The starting design is a helical minibinder of 80 residues that lays its second and third helices against its target, a DUF2750 domain-containing protein from Paracoccaceae. All structures and binding effects described here come from calculation, not experiment.

Target sequence: MKQDYVKNALQAAGFCGIDEDGGVIFARVAAQAPEFRVEAHEGGWRLVLPWNVRPPEEAMEDWNARMGVARMEIRQGEAALVMPWGGAEDLPRWAALAAEAEAHFIRWRRGRRPAEGM

Starting design: MTPAERQRALAEEALELIIELARAGLPPEEYRRLYDRLQDVLDEDDDETVLRVQRFFPDAKRYGGKGPEGYEELRRLAAQ

Predicted starting complex, target first:
């Protein structure tokens, strides 16, 4: 439909690996970053980064309450970081939030086990 | 087996699980079991490895549906 607007915004923000497949737009924040996707959703677009780790519910609730805009969600049994597309100004914010989410959820992994034997 | 060999084996197992998870038509209970196994495998790895595997997880979902060429490319990248 209007994928050109999304692709142009991604290019202008300096994102790379921009590709379209099956009506979904794919991109990377940087060459070594995980590939995220932009999906059409109810007349708009959503940024989605699939997540290999399913965080504990408490970790997701803590993240979602504190960060608000990019949410960690379970979608059909798979965790994903999801943010509504509000415009080109959201792209640097998305990149920052994706990096912060990685740090947050790695820290929660460690916290699940730290003093079990103490 | 050396520690380096063990880390490579764990990373390979994580890659195989991620590709299995990306298969179309996977029943929800089977998805859950594979995802739980992935958590167990990644729990034995250090944080850097977990983040490296996360780098390939979205790619595996695409290449898992694209046939052998995509899979071989992802496997080669994960072995580095």
């Amino acid at each position: 439909m209007k994928q050109d607007y999304v692709k142009n915004a991604l290019q202008a923000a300096g994102f790379c690996g921009i590709d379209e497949d099956g009506g979904v737009i794919f991109a990377r924040v940087a060459a070594q970053a995980p590939e995220f996707r932009v999906e059409a959703h109810e007349g708009g677009w959503r940024l989605v980064l699939p997540w290999n780790v399913r965080p504990p519910e408490e970790a997701m609730e803590d993240w979602n309450a504190r960060m608000g805009v990019a949410r960690m969600e379970i979608r059909q049994g798979e965790a994903a970081l999801v943010m509504p597309w509000g415009g080109a100004e959201d792209l640097p914010r998305w990149a920052a939030l994706a990096a912060e989410a990685e740090a947050h959820f790695i820290r929660w992994r460690r916290g699940r086990r730290p003093a079990e034997g103490m | 087996m050396t520690p380096a060999e063990r880390q490579r084996a764990l990373a390979e197992e994580a890659l195989e699980l991620i590709i299995e998870l990306a298969r179309a038509g996977l029943p929800p209970e089977e998805y859950r079991r594979l995802y739980d196994r992935l958590q167990d495998v990644l729990d034995e790895d250090d944080d850097e490895t977990v983040l490296r595997v996360q780098r390939f997880f979205p790619d595996a979902k695409r290449y898992g549906g694209k046939g052998p060429e995509g899979y071989e490319e992802l496997r080669r990248l994960a072995a580095q």

Binder Y35, Q39 and Q54 hydrogen-bond to the backbone around the target's loop residue N52. Salt bridges flank this center, including binder D47 with target R110, and binder R62 with target D19 and E35. Each candidate makes substitutions in the template, the best binder so far, and is compared with it.

## Two glutamines

How does Q39W+Q54M fare? Predicted binding is far weaker, and the binder cannot be placed reliably. Q39 on helix 2 and Q54 on helix 3 both bond to the backbone of target N52, with Q54 also reaching target P50. The greasier replacements probably cannot reproduce these amide hydrogen bonds.

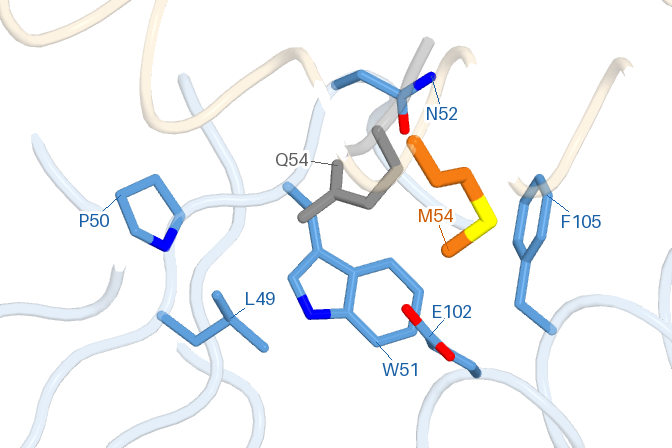
Q54M beside target P50, W51 and N52, with the old side chain gray, the new one orange and target residues blue. Each close-up shows one of several predicted models, with close polar atoms joined by dashes; the text counts only contacts that most of the models share.

## Charges along helix 3

What follows from V50D+R55D+D59N? The calculation strongly disfavors it and yields no dependable arrangement. In the template, V50 rests against target R109, R55 grazes target Q32 and P34, and D59 pairs with target R28. Burying a carboxylate at position 50 or giving up that salt bridge could each be costly.

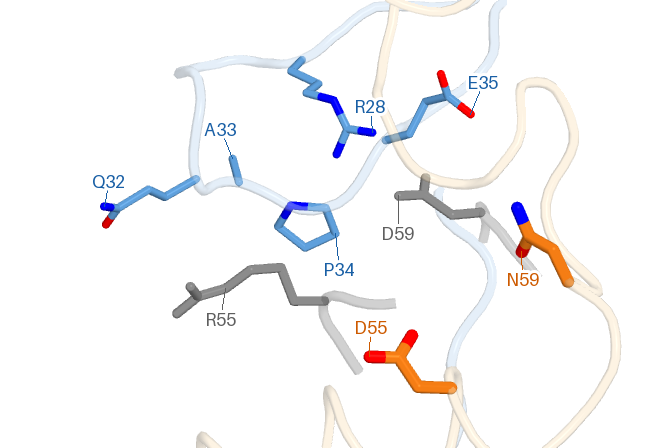
D59N and R55D, overlaid on the template's pose, near target R28, Q32 and E35.

## Two arginines

How does A9R+Y35R compare? It underperforms in silico. Position 9 makes no lasting contact either way. R35 keeps a bond to the backbone of target N52 but lacks tyrosine's packing and brings positive charge near target R54, suggesting repulsion. Binder Q39 also loses its hydrogen bond.

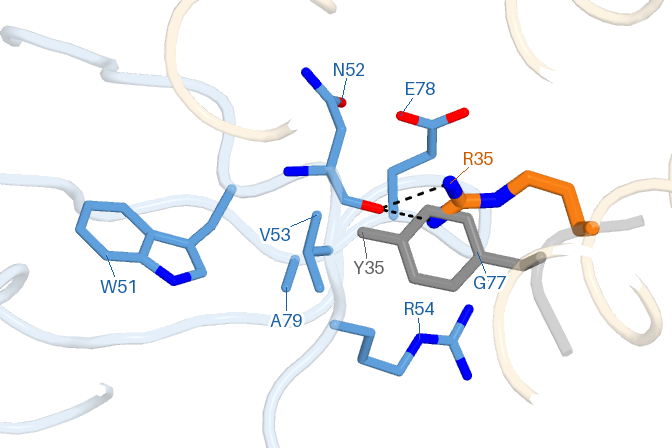
Y35R among target W51, N52, R54 and E78.

## The middle of helix 3

What about V53L+F57Y? Predicted binding is stronger, and this candidate becomes the template. Position 53 still only brushes target N52. Y57 keeps the ring's contacts with target P50, W51 and N52, while it and binder K61 stop packing against target E78. These contacts do not explain the gain.

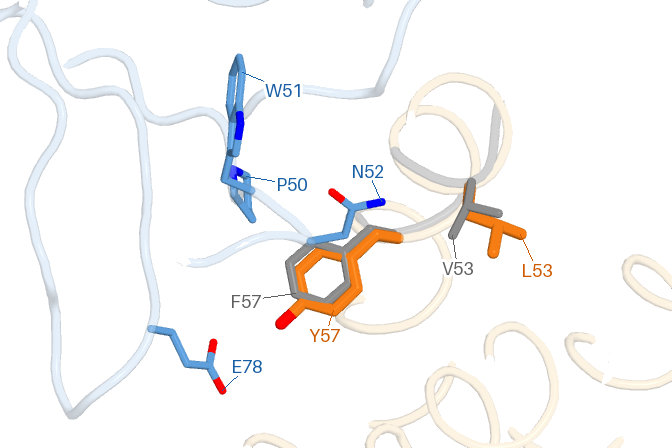
F57Y and V53L beside target P50, W51, N52 and E78.

## Three glutamates

Where does D43E+D47E+L51E rank? The calculation disfavors it. Position 43 loses a backbone hydrogen bond to target R113. E47, though still acidic, drops aspartate's salt bridges to target R109, R110 and R113, suggesting that length matters. E51 retains leucine's contact with target I106 but leaves target E102, perhaps repelled.

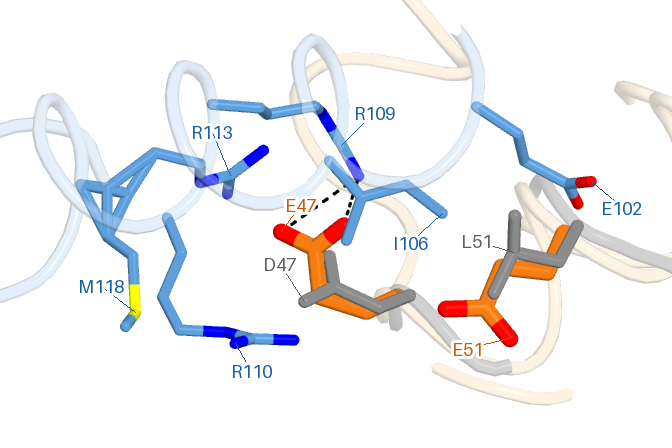
D47E and L51E near target E102, I106, R109 and R110.

## Positions 46 and 53

What does D46K+L53Q do? It underperforms badly in silico, leaving the placement uncertain. In the template, loop residue D46 skims target R109 and R113, and L53 skims target N52. Lysine may be repelled by those arginines, and glutamine might disturb the binder's own packing, but such light contacts settle little.

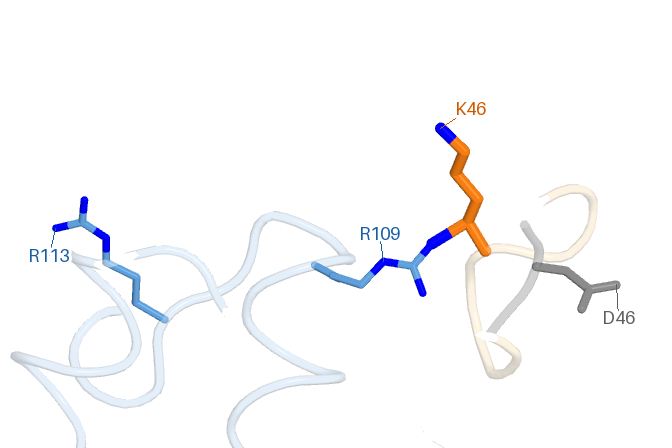
D46K near target R109 and R113.

## Two tyrosines

How does Y35K+Y57F turn out? Predicted binding is much weaker. Y35 lies against target R54 and E78, whereas lysine scarcely reaches the latter. F57 holds target N52 but not P50 or W51, and binder D36 and Q39 lose polar contacts. Since phenylalanine packs broadly in the starting design, losing the ring at 35 plausibly contributes.

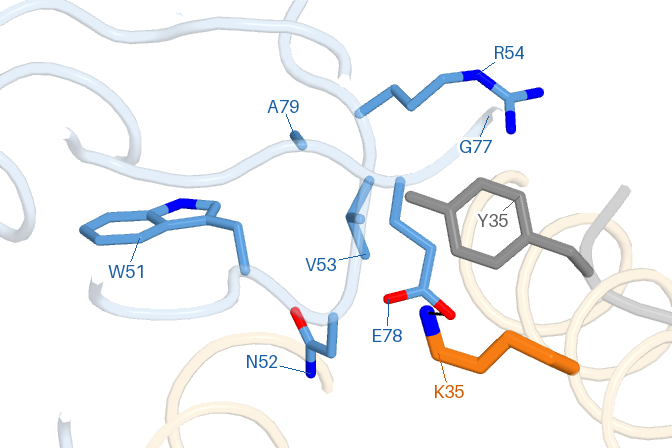
Y35K among target N52, R54 and E78.

## Positions 49 and 54

What comes of T49A+Q54F? It underperforms by a wide margin in silico, and no reliable complex emerges. T49 has no regular contact with the target, whereas Q54 bonds to the backbone of target P50 and N52. Phenylalanine, like methionine earlier, lacks the amide for those bonds, making position 54 the likelier cause.

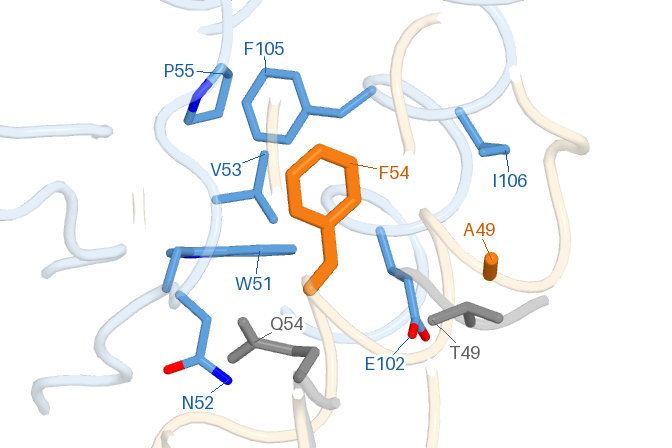
Q54F and T49A with target W51, N52, F105 and I106.

## Positions 42 and 55

What is the effect of L42W+R55H? It is disfavored by the calculation. On helix 2, W42 preserves leucine's contacts with target N52, V53 and R109 and adds a hydrogen bond. H55 keeps arginine's bond to the backbone of target Q32 while its packing moves to target P34. Nothing here clearly accounts for the decline.

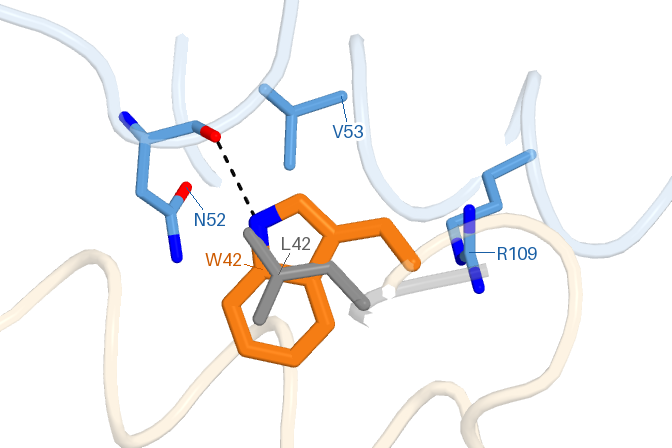
L42W beside target N52, V53 and R109.

## The loop and the end of helix 3

What happens with D45V+D59E+R62E? Predicted binding is far weaker, and the binder shifts. The backbone at 45 trades target R109 and R113 for R110. E59 loses the salt bridge to target R28, and E62 loses those to target D19 and E35. Reversing the charge facing that acidic patch is a likely contributor.

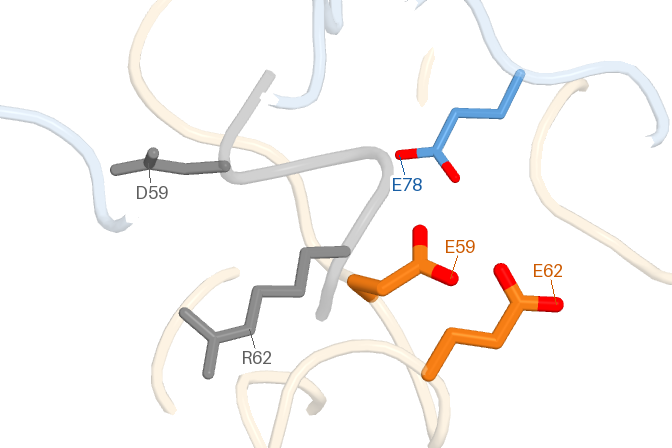
R62E and D59E with target E78, the old binder overlaid on the new pose.

## Neighbors on helix 3

How does V50E+L51F perform? The calculation heavily disfavors it and finds no trustworthy fit. The template's V50 leans on target R109, and L51 on target E102 and I106. A charged group and a bulky ring may both be hard to accommodate here.

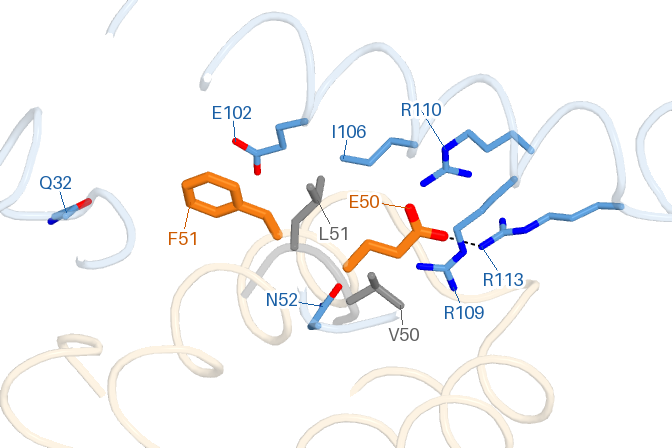
V50E and L51F near target N52, E102, I106 and R109.

## Helix 1 and the loop

Where does L21M+D45L land? It far outperforms the template in silico and replaces it. M21 just reaches target E78, where leucine makes no lasting contact. L45 keeps the backbone bond to target R109 but not R113, and binder Y35, D36 and Q39 give up contacts with target R54. The contacts leave this large gain unexplained.

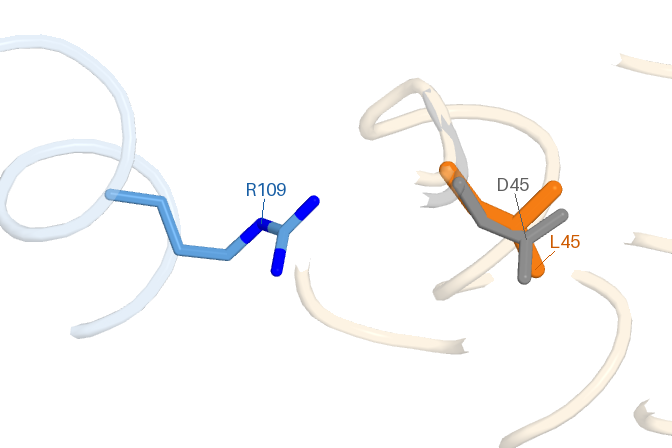
D45L beside target R109.

## Two leucines

What results from L42D+L51N? Predicted binding is much weaker. D42 gains a salt bridge to target R109 but stops packing against target N52, and binder V50 loses its hydrogen bond to that residue. N51 still touches target E102 and I106. The new charge pair seemingly cannot make up for the lost nonpolar surface.

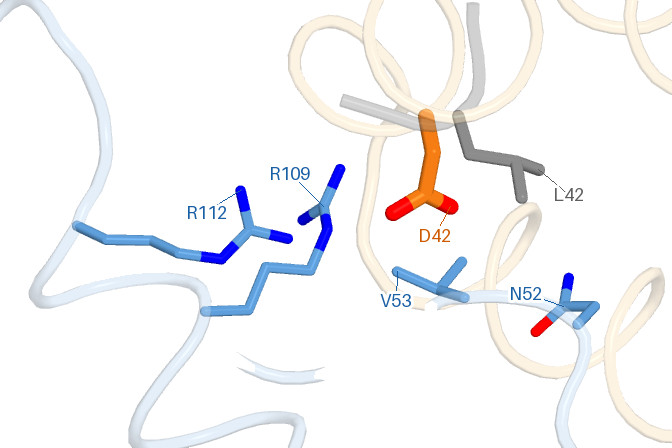
L42D near target N52, V53 and R109.

## Three smaller residues

How does E48G+L51V+L74V rank? It is favored by the calculation and becomes the template. Positions 48, on helix 3, and 74, on helix 4, have no sustained target contact before or after. V51 keeps target E102 but releases I106, which binder V50 now meets, while binder R62 loses a salt bridge to target D21. Repacking around target I106 may help, though no substitution is tested alone.

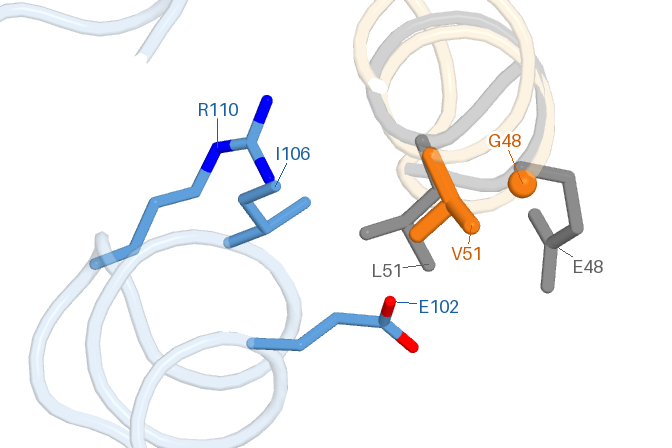
L51V and E48G with target E102, I106 and R110.

## Positions 35 and 58

What does Y35W+P58V bring? The calculation strongly disfavors it. W35 keeps tyrosine's packing on target R54 and E78 and adds N52. V58 touches target P34, E35 and P50, as proline does. The contacts offer no explanation, though the larger ring or a changed helix shape might introduce strain.

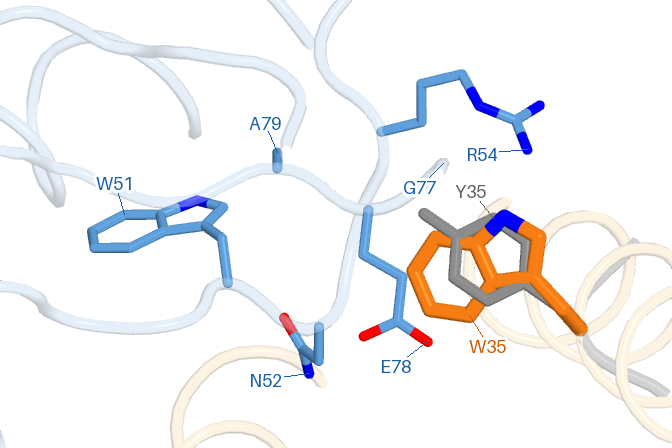
Y35W among target N52, R54 and E78.

## Positions 39 and 55

And Q39W+R55V? It underperforms severely in silico, with no credible placement. The template's Q39 bonds to the backbone of target N52 and R54, and its R55 to that of target Q32. Valine's side chain cannot hydrogen-bond, and tryptophan probably fits poorly in glutamine's place, consistent with the earlier Q39W candidate.

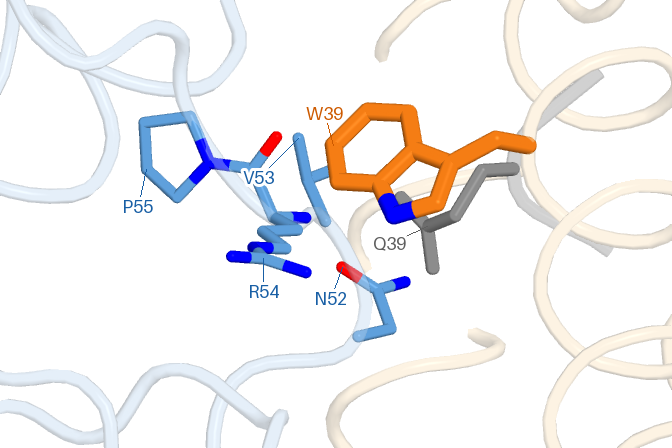
Q39W, overlaid on the template's pose, near target N52, V53 and R54.

## What the predictions favor

The best design carries L21M+D45L+E48G+L51V+V53L+F57Y+L74V. Its predicted binding is far stronger than the starting design's, and its interface is modelled with confidence.

Final design: MTPAERQRALAEEALELIIEMARAGLPPEEYRRLYDRLQDVLDELDDGTVVRLQRFYPDAKRYGGKGPEGYEEVRRLAAQ

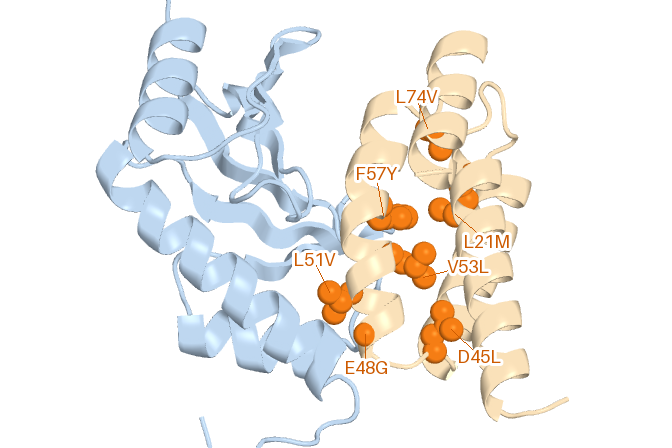
The final complex, with the target pale blue, the binder pale orange and side chains that differ from the start as orange spheres.

The predictions favor glutamines at binder positions 39 and 54, bonding to the backbone around target N52. Around them sit tyrosines at 31, 35 and 57 beside target E78, proline at 58, and modest aliphatic side chains at 42, 50 and 51. At the edges, charges complement the target: binder D47 meets target R109 and R110, D59 meets target R28, K61 meets target E78, and R62 meets target D19 and E35. Binder M21 and L45 are favored as a pair, for unclear reasons.

Because substitutions come in groups, individual cautions are inferences. The calculations argue against large hydrophobic residues at 39 or 54, acids at 42, 50, 51 or 62, positive charge at 35, and tryptophan at 35 or 42, even where it adds contacts.